# Mutating an antibody Fv against a bacterial protein adenylyltransferase

A surface that mixes charged and hydrophobic side chains poses a chemical problem: a binder must cover the nonpolar groups without leaving nearby polar groups stripped of water and unpaired. This site on a bacterial protein adenylyltransferase was such a surface, with lysines and carboxylates lying among leucine and isoleucine side chains on helices and a loop. All structures and outcomes described here were computed, and none was measured.

Target sequence: MRYIDQLIADFKKILKDNKKILAEKLAEILDNVNYLHPFREGNGRTQREFLRLLALEKGLTLNLNPPDNESVYERYMKGTIESDVKTLTELIFELINRNEK

Starting Fv: VH: EVQLVESGGGLVQPGGSLRLSCATSGFTFSEYNMSWVRQPPGKALEWLGFIYNKKDGDTTEYSASVKGRFSISRDNSQSILYLQMNTLRAEDSATYYCARYDSDLHVFDYWGQGTSVTVSS VL: DIVMTQSPSSLAVSAGEKVTMSCKSSQSLYAFLSKQNLLAWYQQKPGQSPKLLIYWASTRDSGVPDRFTGSGSGTDFTLTINGVQAEDLAVYYCKQDYLLFTFGGGTKLELK

Predicted complex (target, then binder):
């Protein structure tokens, strides 16, 4: 898929320092992956693992379904279902940036 | 009084190699990302490559024009940045600048005065 | 790769004139969370190293005279010098920081 391949290529060119830009691109990737393989078709775990591995390439920890915080999963689900990239971006940034001052 | 001083430029034959140094002072070198930029005589600035700070493992990124031929490294204990240039070509003739990266502002905030490299037979 | 295109390549002006130069990127440089355009302008006087003028498209670096104004957003950016002085004769480069780094080709400012 042309757009998703370009989004991933762009992600690899974002500096590790630029967590806000990384979060934006991860959210955009998640939204486009879900458009091609909708979440309601049981692809959620695969989508989350894919994003986790991308984030890890930049040294970031991303867990969209933490067992100790149901609110995270609910926000991820709502943002994904509604294709709300802004909400997904904010959530992803919070998760990768939890200890930032 | 941040200072960046490039050295090691000179005349070299095509196919040759040269190592440039950038001696730094006035800041904690190991905490900063650094970059090399060149400028052929009368031409535009060209970004060459980037090296992350110690926390990010001194990892590197390169422009397509030099990837595989040039190598960036750093000595954090001596506060020196290096550019190893191999398989030099006439089009590599330029002034070479080292620059410090400001991650908050997304800019190259301090530049050295440059060192000249001429590749000629 | 993001391509940066500057125009014109050169221009000549009289002291005191207003000068405008263009920088265009092949894709948006706007970072949504930071609400900033990752575009900087550098000035390079003859025989000197580049010097930072403007970052985030429109914020002047410390010590830069207010006759220098950066503007634009997304893919279209402008540097304006309102009342050119002899000391402003230089080549001006834009640079994007969104995906690694790309300089524009430069705009050379000369005095008539």
């Amino acid at each position: 898929m042309r757009y998703i391949d370009q989004l991933i290529a762009d992600f690899k060119k974002i500096l590790k320092d630029n967590k806000k830009i990384l979060a934006e691109k991860l959210a955009e990737i998640l939204d486009n992956v879900n458009y091609l393989h909708p979440f309601r078709e049981g692809n959620g775990r695969t989508q989350r693992e894919f994003l986790r591995l991308l984030a890890l390439e930049k040294g970031l920890t991303l867990n969209l379904n933490p067992p100790d915080n149901e609110s995270v999963y609910e926000r991820y689900m709502k943002g994904t279902i509604e294709s709300d990239v802004k909400t997904l971006t904010e959530l992803i940034f919070e998760l990768i940036n939890r200890n930032e001052k | 009084e941040v200072q960046l001083v490039e050295s090691g430029g000179g005349l070299v034959q095509p196919g040759g190699s040269l190592r440039l140094s950038c001696a730094t002072s006035g800041f904690t070198f190991s905490e900063y990302n650094m970059s090399w930029v060149r400028q052929p005589p009368g031409k535009a600035l060209e970004w060459l490559g980037f090296i992350y700070n110690k926390k990010d493992g001194d990892t590197t990124e390169y422009s397509a024009s030099v990837k595989g031929r040039f190598s960036i490294s750093r000595d954090n204990s001596q506060s020196i940045l290096y550019l190893q240039m191999n398989t030099l070509r006439a089009e590599d003739s330029a002034t070479y600048y080292c620059a410090r990266y400001d991650s908050d502002l997304h800019v190259f905030d301090y530049w050295g005065q440059g060192t000249s490299v001429t590749v000629s037979s | 790769d993001i391509v940066m295109t500057q125009s014109p390549s050169s221009l000549a002006v009289s002291a005191g004139e207003k000068v405008t130069m263009s920088c265009k990127s092949s894709q948006s440089l706007y970072a949504f969370l930071s609400k900033q355009n990752l575009l900087a302008w550098y000035q390079q006087k003859p025989g000197q190293s580049p010097k930072l003028l403007i970052y985030w498209a429109s914020t002047r670096d410390s010590g830069v005279p207010d006759r220098f104004t950066g503007s634009g957003s997304g893919t279209d950016f402008t540097l304006t010098i309102n009342g050119v002085q002899a000391e402003d004769l230089a080549v001006y480069y834009c640079k994007q920081d969104y995906l690694l780094f790309t300089f524009g080709g430069g705009t050379k400012l000369e005095l008539k």

Numbering is sequential along each chain. Binder residues are marked VH or VL, and all others belong to the target. Each round began from the working design, the best found up to that point.

## Round 1: phenylalanine in place of VL Leu38

VL Leu38, in CDR-L1, packed against target Ile21. With phenylalanine there, predicted binding rose, and the mutation was kept. The ring met the same isoleucine. It may have fitted that hydrophobic surface better in this background, although no new partner explained the gain.

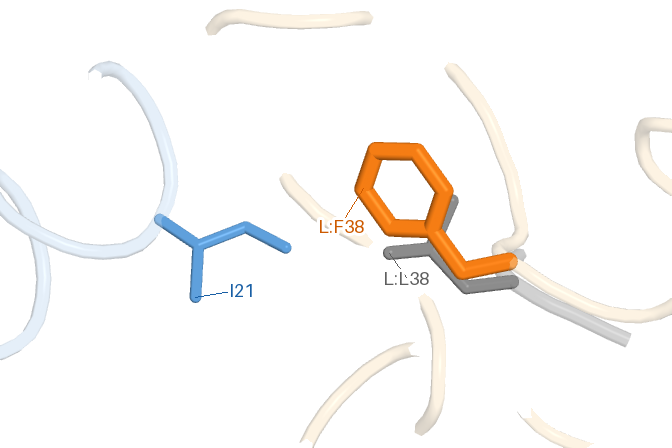
Phenylalanine in place of VL Leu38 near target Ile21, with the old side chain gray, the new one orange and target residues blue. These views use one predicted model apiece and draw its polar contacts as dashes; the text goes by what most predictions agree on, which may be fewer bonds.

## Round 2: histidine in place of VL Ala31

VL Ala31, in CDR-L1, only grazed target Ile21 and Glu24. With histidine in place, modelled binding was weaker than for the working design, which was retained.

The histidine packed and hydrogen bonded along target Lys20, Ile21 and Glu24, but the backbone of VL Phe32 and Leu33 lost its hydrogen bonds to Glu24. Accommodating a rigid ring perhaps cost more than its contacts returned.

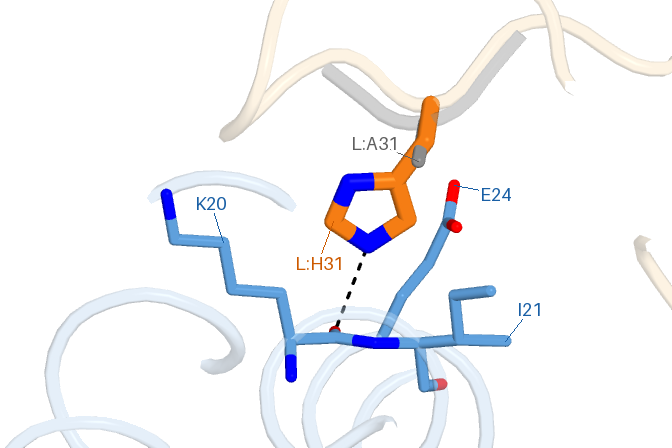
Histidine in place of VL Ala31, with target Lys20, Ile21 and Glu24.

## Round 3: proline in place of VL Phe32, phenylalanine in place of VL Tyr98

VL Phe32 packed against target Glu24, Lys86 and Thr89 and bonded to Glu24 through its backbone. VL Tyr98, in CDR-L3, lay against target Ile21. With both mutations included, the binder was predicted to underperform the working design by a wide margin, and it was discarded.

No reliable binding arrangement emerged. Proline lacks both the aromatic ring and a backbone NH, making it the likelier cause, but the loss of the tyrosine hydroxyl was not tested separately.

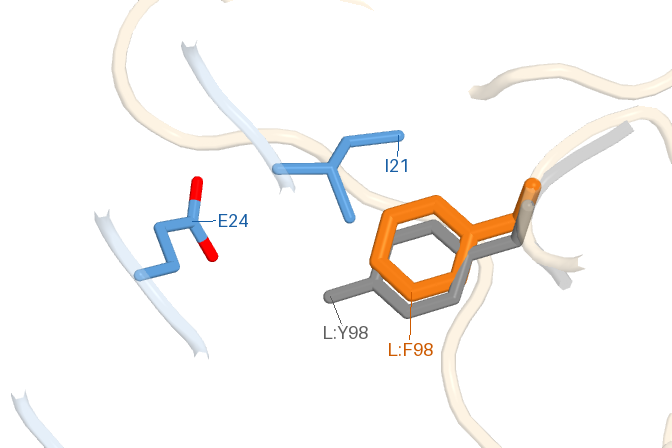
Phenylalanine in place of VL Tyr98, laid onto the earlier design's pose, with target Ile21 and Glu24.

## Round 4: histidine in place of VH Asp56, serine in place of VL Ala31

VH Asp56, in CDR-H2, sat near the like charge of target Asp17, while VL Ala31 made only glancing contact. With these mutations, the computed affinity rose, and both were carried forward.

VH His56 packed against target Lys16, and VL Ser31 hydrogen bonded to target Glu24 without displacing the neighboring backbone bonds. Relief of repulsion and the added hydroxyl could each have helped, but their shares were unresolved.

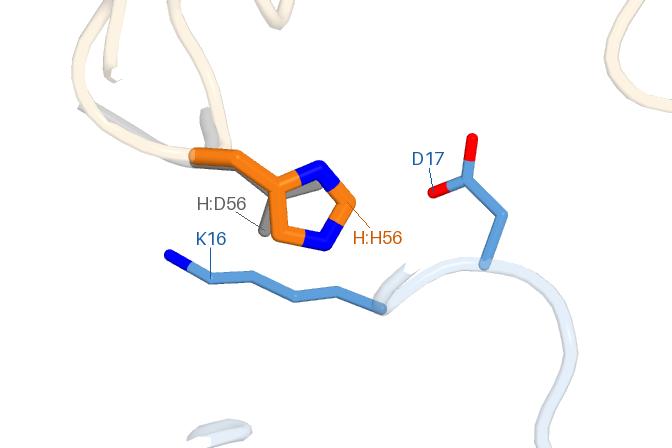
Histidine in place of VH Asp56, with target Lys16 and Asp17.

## Round 5: tyrosine in place of VH Asp58

VH Asp58, in CDR-H2, had no persistent contact with the target. Tyrosine there was predicted to be neutral for binding and was not adopted. It found no lasting partner either, which probably explained why so different a side chain mattered so little.

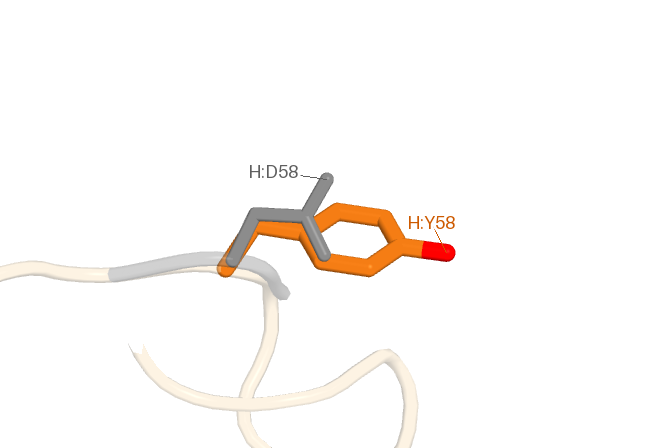
Tyrosine in place of VH Asp58, with no target residue close enough to be drawn.

## Round 6: tyrosine in place of VH Asp58, glutamate in place of VL Leu33

VH Asp58 lay away from the target, whereas VL Leu33 packed against target Lys20, Glu24, Thr89 and Phe93. Given these mutations, the variant was expected to roughly equal the working design in binding, and neither was kept.

The tyrosine again made no steady contact. VL Glu33 lost Phe93 and approached the like charge of target Glu90, yet preserved the backbone bond to Glu24. The main chain seemed to matter more here than the side chain.

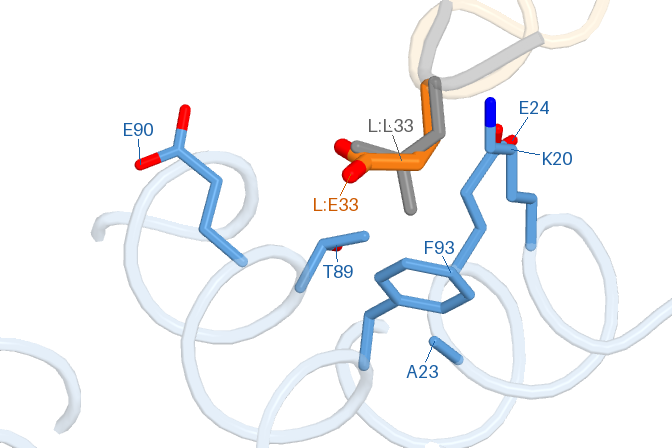
Glutamate in place of VL Leu33, with target Lys20, Ala23, Glu24, Thr89, Glu90 and Phe93.

## Round 7: alanine in place of VL Leu33, leucine in place of VL Ser34

VL Leu33 reached across to target Thr89 and Phe93, while VL Ser34 just brushed target Lys20 and Glu24. Predicted binding stayed level with the pair mutated, so the working design stood.

VL Ala33 gave up Thr89 and Phe93 but held its backbone bond, and VL Leu34 packed against target Lys20 and Ile21. Either the new packing offset the loss or neither counted for much.

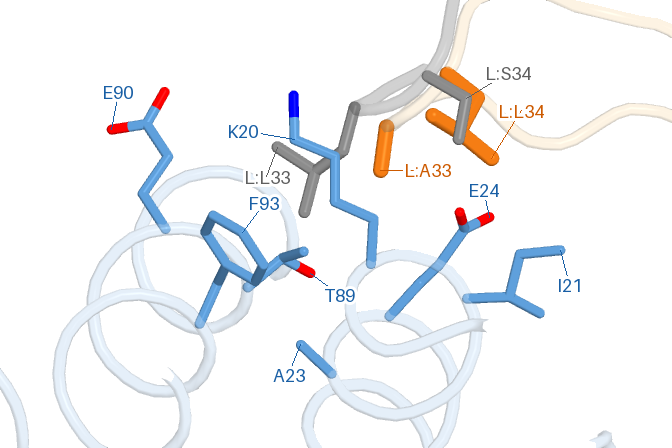
Alanine in place of VL Leu33 and leucine in place of VL Ser34, with target Lys20, Ile21, Ala23, Glu24, Thr89, Glu90 and Phe93.

## Round 8: glutamate in place of VH Tyr52, arginine in place of VL Ser31

VH Tyr52, in CDR-H2, packed against target Leu15 and Lys16 and bonded to the Lys16 backbone. VL Ser31 bonded to target Glu24. With both replaced, modelled binding was weaker than for the working design, and the pair was dropped.

VH Glu52 formed a salt bridge with Lys16, as did VL Arg31 with Glu24. Elsewhere, contacts shifted: VL Asp1 lost its salt bridge to target Lys13, and VL Tyr98 left target Ile21. Charge pairs must repay the cost of shedding water, and these may not have compensated for the lost ring and the rearrangement.

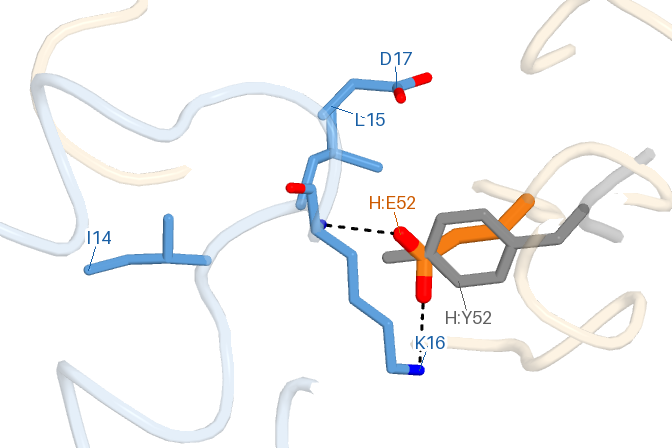
Glutamate in place of VH Tyr52, with target Ile14, Leu15, Lys16 and Asp17.

## Round 9: histidine in place of VH Tyr52, asparagine in place of VL Ser34

VH Tyr52 covered target Leu15 and Lys16, and VL Ser34 lay at the edge of the interface. Carrying both mutations, the binder was predicted to underperform the working design, which remained unchanged.

VH His52 kept its contacts with Lys16 but no longer reached Leu15. VL Asn34 packed against target Lys20, while VL Phe32 lost packing with target Glu24 and Thr89. Reduced nonpolar coverage at either place could have been responsible.

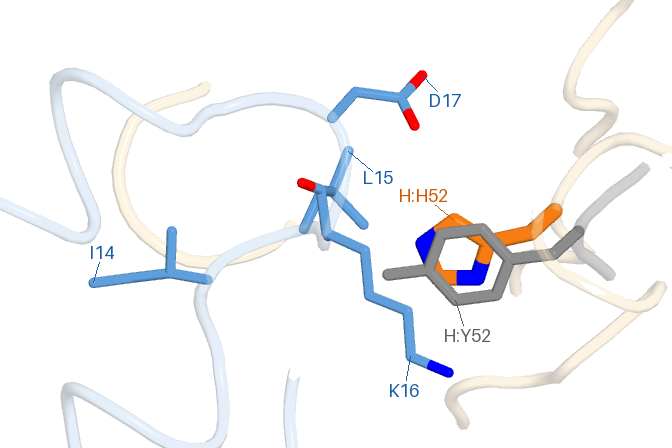
Histidine in place of VH Tyr52, with target Ile14, Leu15, Lys16 and Asp17.

## Round 10: asparagine in place of VH His106, alanine in place of VL Asp97

VH His106, in CDR-H3, hydrogen bonded to target Asn18, which VL Asp97, in CDR-L3, scarcely touched. With these mutations, the predicted affinity rose, and both entered the working design.

VH Asn106 kept the hydrogen bond, VL Ala97 remained marginal, and VH Ser103 exchanged its bond to target Asp17 for packing. These contacts did not explain the gain. Removing a poorly paired carboxylate may have helped, but neither mutation was tested alone.

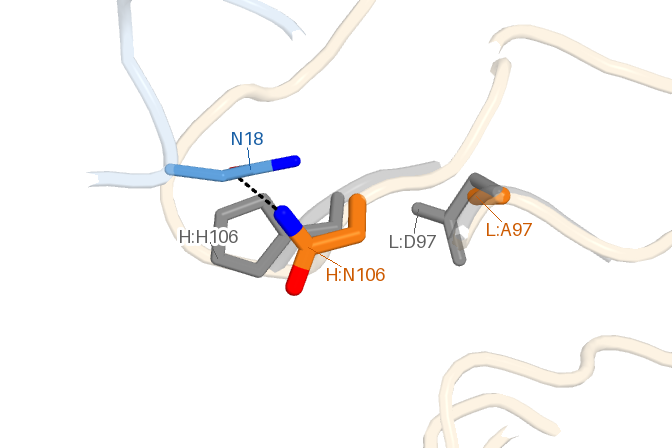
Asparagine in place of VH His106 and alanine in place of VL Asp97, with target Asn18.

## Round 11: leucine in place of VL Phe38

VL Phe38 packed against target Ile21. Restoring leucine was predicted to be neutral for binding, and phenylalanine stayed. The leucine also met Ile21, and VL Leu99 gained packing with target Lys13. The ring's earlier advantage apparently depended on its background, with either hydrophobic side chain now serving.

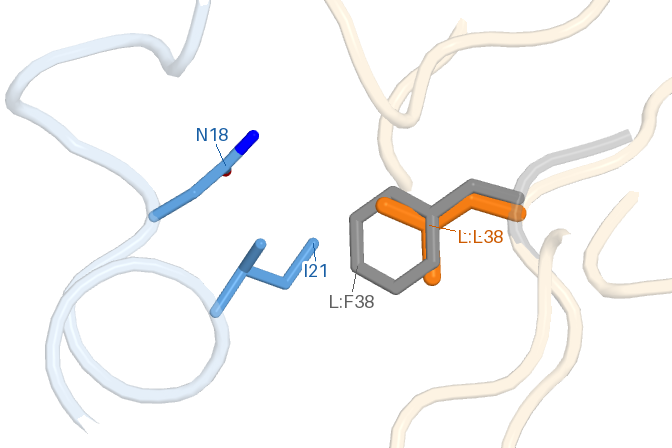
Leucine in place of VL Phe38, with target Asn18 and Ile21.

## Round 12: histidine in place of VH Tyr101, proline in place of VL Leu99

VH Tyr101, in CDR-H3, packed against target Leu15, and VL Leu99, in CDR-L3, against target Asp10 and Ile14. Given these mutations, the variant was expected to fall far short of the working design in binding, and it was set aside.

VH His101 made no stable contact. VL Pro99 packed against target Lys13 and Ile14, but VL Leu100 lost its main-chain hydrogen bond with the Lys13 backbone. Uncovering Leu15 and distorting CDR-L3 were both plausible causes.

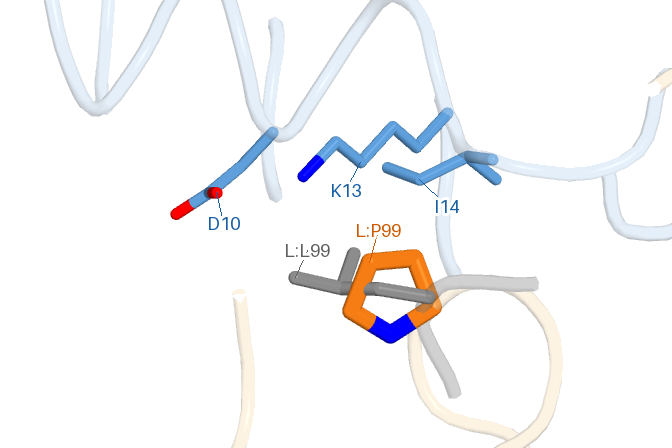
Proline in place of VL Leu99, with target Asp10, Lys13 and Ile14.

## Round 13: tyrosine in place of VH Phe50, valine in place of VL Leu33

VH Phe50, in CDR-H2, lay against target Leu15, and VL Leu33 spanned target Lys20, Glu24, Thr89 and Phe93. Predicted binding dropped with these mutations, and neither was kept.

VH Tyr50 still met Leu15, VL Val33 lost Phe93, and VH His56 lost a hydrogen bond it had been making to target Asp17. Because other replacements of VL Leu33 had been tolerated, the added hydroxyl near Leu15 was the stronger suspect, though valine's branching could not be excluded.

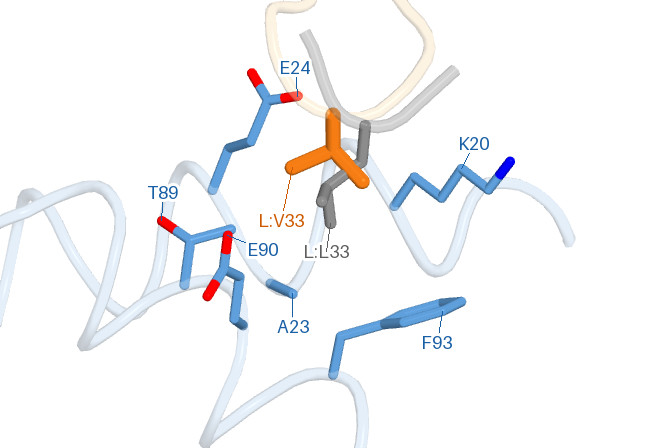
Valine in place of VL Leu33, with target Lys20, Ala23, Glu24, Thr89, Glu90 and Phe93.

## Round 14: leucine in place of VL Gln27, glutamine in place of VL Ser31

VL Gln27, in CDR-L1, grazed target Asp10, and VL Ser31 bonded to target Glu24. With both mutations in place, modelled binding was about the same as for the working design, which was retained.

VL Leu27 found no steady partner. VL Gln31 bonded to Glu24 and the target Lys20 backbone and packed against Lys20 and Ile21, while VL Phe32 and Leu33 lost their backbone bonds to Glu24. Flexible glutamine may have compensated for that loss better than histidine had.

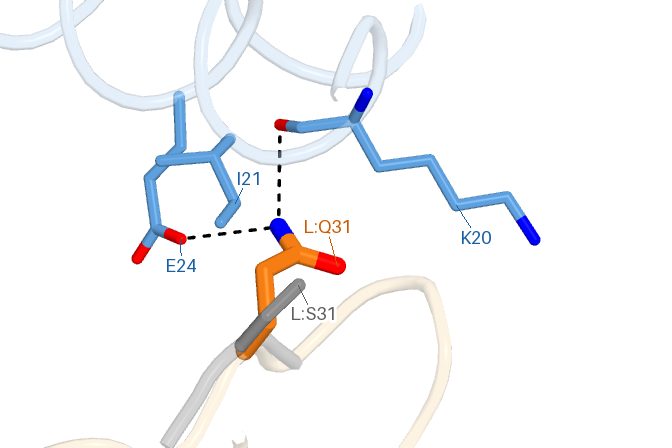
Glutamine in place of VL Ser31, with target Lys20, Ile21 and Glu24.

## Round 15: glutamate in place of VL Leu33, alanine in place of VL Ser34

VL Leu33 both packed against and bonded to target Glu24, which VL Ser34 only skimmed. With these mutations, the binder was predicted to track the working design closely, and neither was adopted.

VL Glu33 again lost target Phe93, neared Glu90 and kept its backbone bond. VL Ala34 packed against target Lys20. Neither original side chain appeared essential.

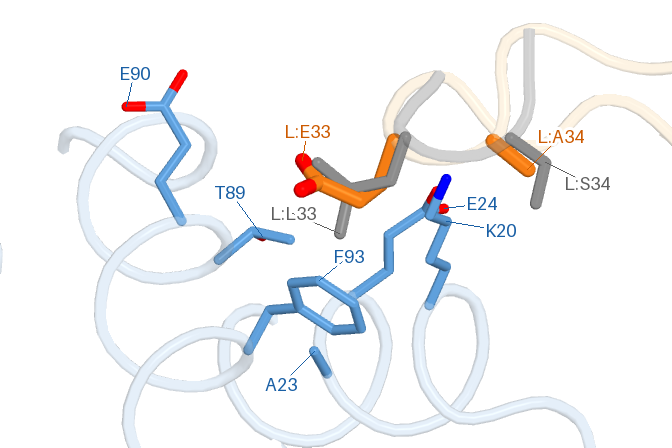
Glutamate in place of VL Leu33 and alanine in place of VL Ser34, with target Lys20, Ala23, Glu24, Thr89, Glu90 and Phe93.

## Round 16: histidine in place of VL Tyr30

VL Tyr30, in CDR-L1, made only slight contact with target Glu24. With histidine, the computed affinity stayed where it was, and tyrosine remained. The new ring was equally peripheral, so it probably had little to gain or lose.

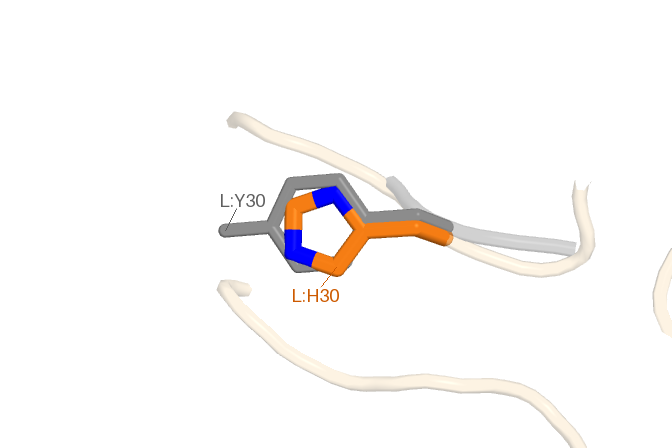
Histidine in place of VL Tyr30, with no target residue close enough to be drawn.

## Round 17: aspartate in place of VL Ser31, threonine in place of VL Ser34

VL Ser31 hydrogen bonded to target Glu24, and VL Ser34 lightly touched target Lys20 and Glu24. Together the mutations were predicted to be detrimental to binding and were not kept.

VL Asp31 packed against target Ile21 but traded the hydrogen bond for a like charge beside Glu24, with which VL Leu33 also lost packing. VL Thr34 rested against Lys20. Repulsion was the likeliest reason, although the aspartate was not tested alone.

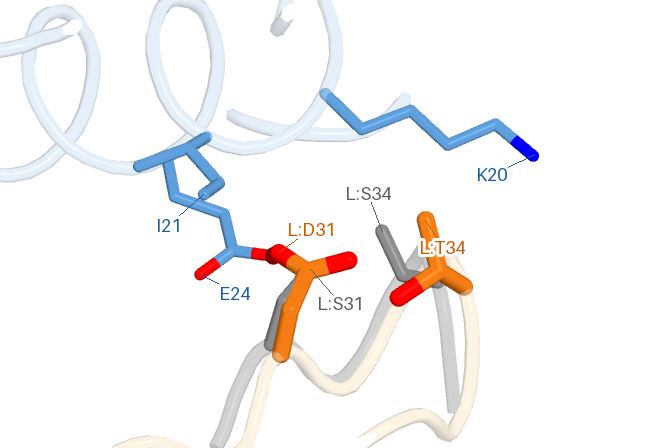
Aspartate in place of VL Ser31 and threonine in place of VL Ser34, with target Lys20, Ile21 and Glu24.

## The resulting design

The best design was the one reached in round 10, carrying VH His56 and Asn106 with VL Ser31, Phe38 and Ala97. It was predicted to bind far better than the starting Fv, through a confidently modelled interface.

Final Fv: VH: EVQLVESGGGLVQPGGSLRLSCATSGFTFSEYNMSWVRQPPGKALEWLGFIYNKKHGDTTEYSASVKGRFSISRDNSQSILYLQMNTLRAEDSATYYCARYDSDLNVFDYWGQGTSVTVSS VL: DIVMTQSPSSLAVSAGEKVTMSCKSSQSLYSFLSKQNFLAWYQQKPGQSPKLLIYWASTRDSGVPDRFTGSGSGTDFTLTINGVQAEDLAVYYCKQAYLLFTFGGGTKLELK

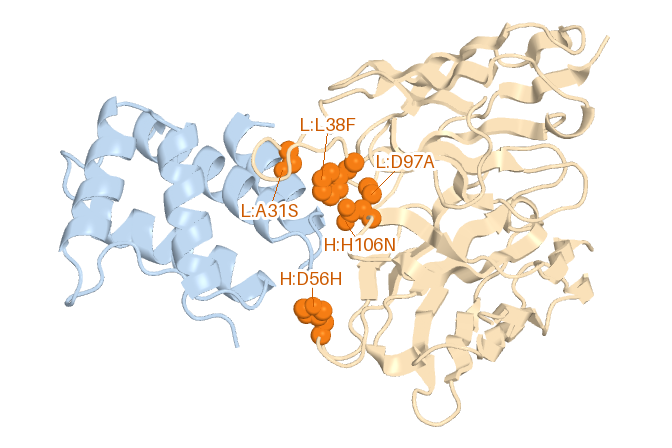
The whole final complex, with the target pale blue, the binder pale orange and side chains that differ from the start as orange spheres.

## What this target wants from a binder

The predictions favored aromatic cover for target Leu15, from VH Phe50, Tyr52 and Tyr101 and VL Phe101. Target Ile21 was served by VL Tyr98 and either phenylalanine or leucine at VL position 38. VL Leu99 covered target Asp10 and Ile14, and VL Phe32 reached Lys86 and Thr89.

Around these patches, the models favored mostly uncharged polar partners: VH Asn33 and His56 for target Asp17, VH Asn106 for Asn18, and serine, or possibly glutamine, at VL position 31 for Glu24. VL Asp1 paired with target Lys13, while the backbone held Glu24 through VL positions 32 and 33 and Lys13 through VL position 100. Side chains at VH position 58 and VL positions 27, 30, 33 and 34 appeared to allow more freedom.

The predictions disfavored histidine at VL position 31. On the less certain evidence of paired mutations, they also argued against carboxylates beside target Asp17 or Glu24, more polar replacements for the rings around Leu15, and proline at VL positions 32 and 99, where the loop backbones lie against the target.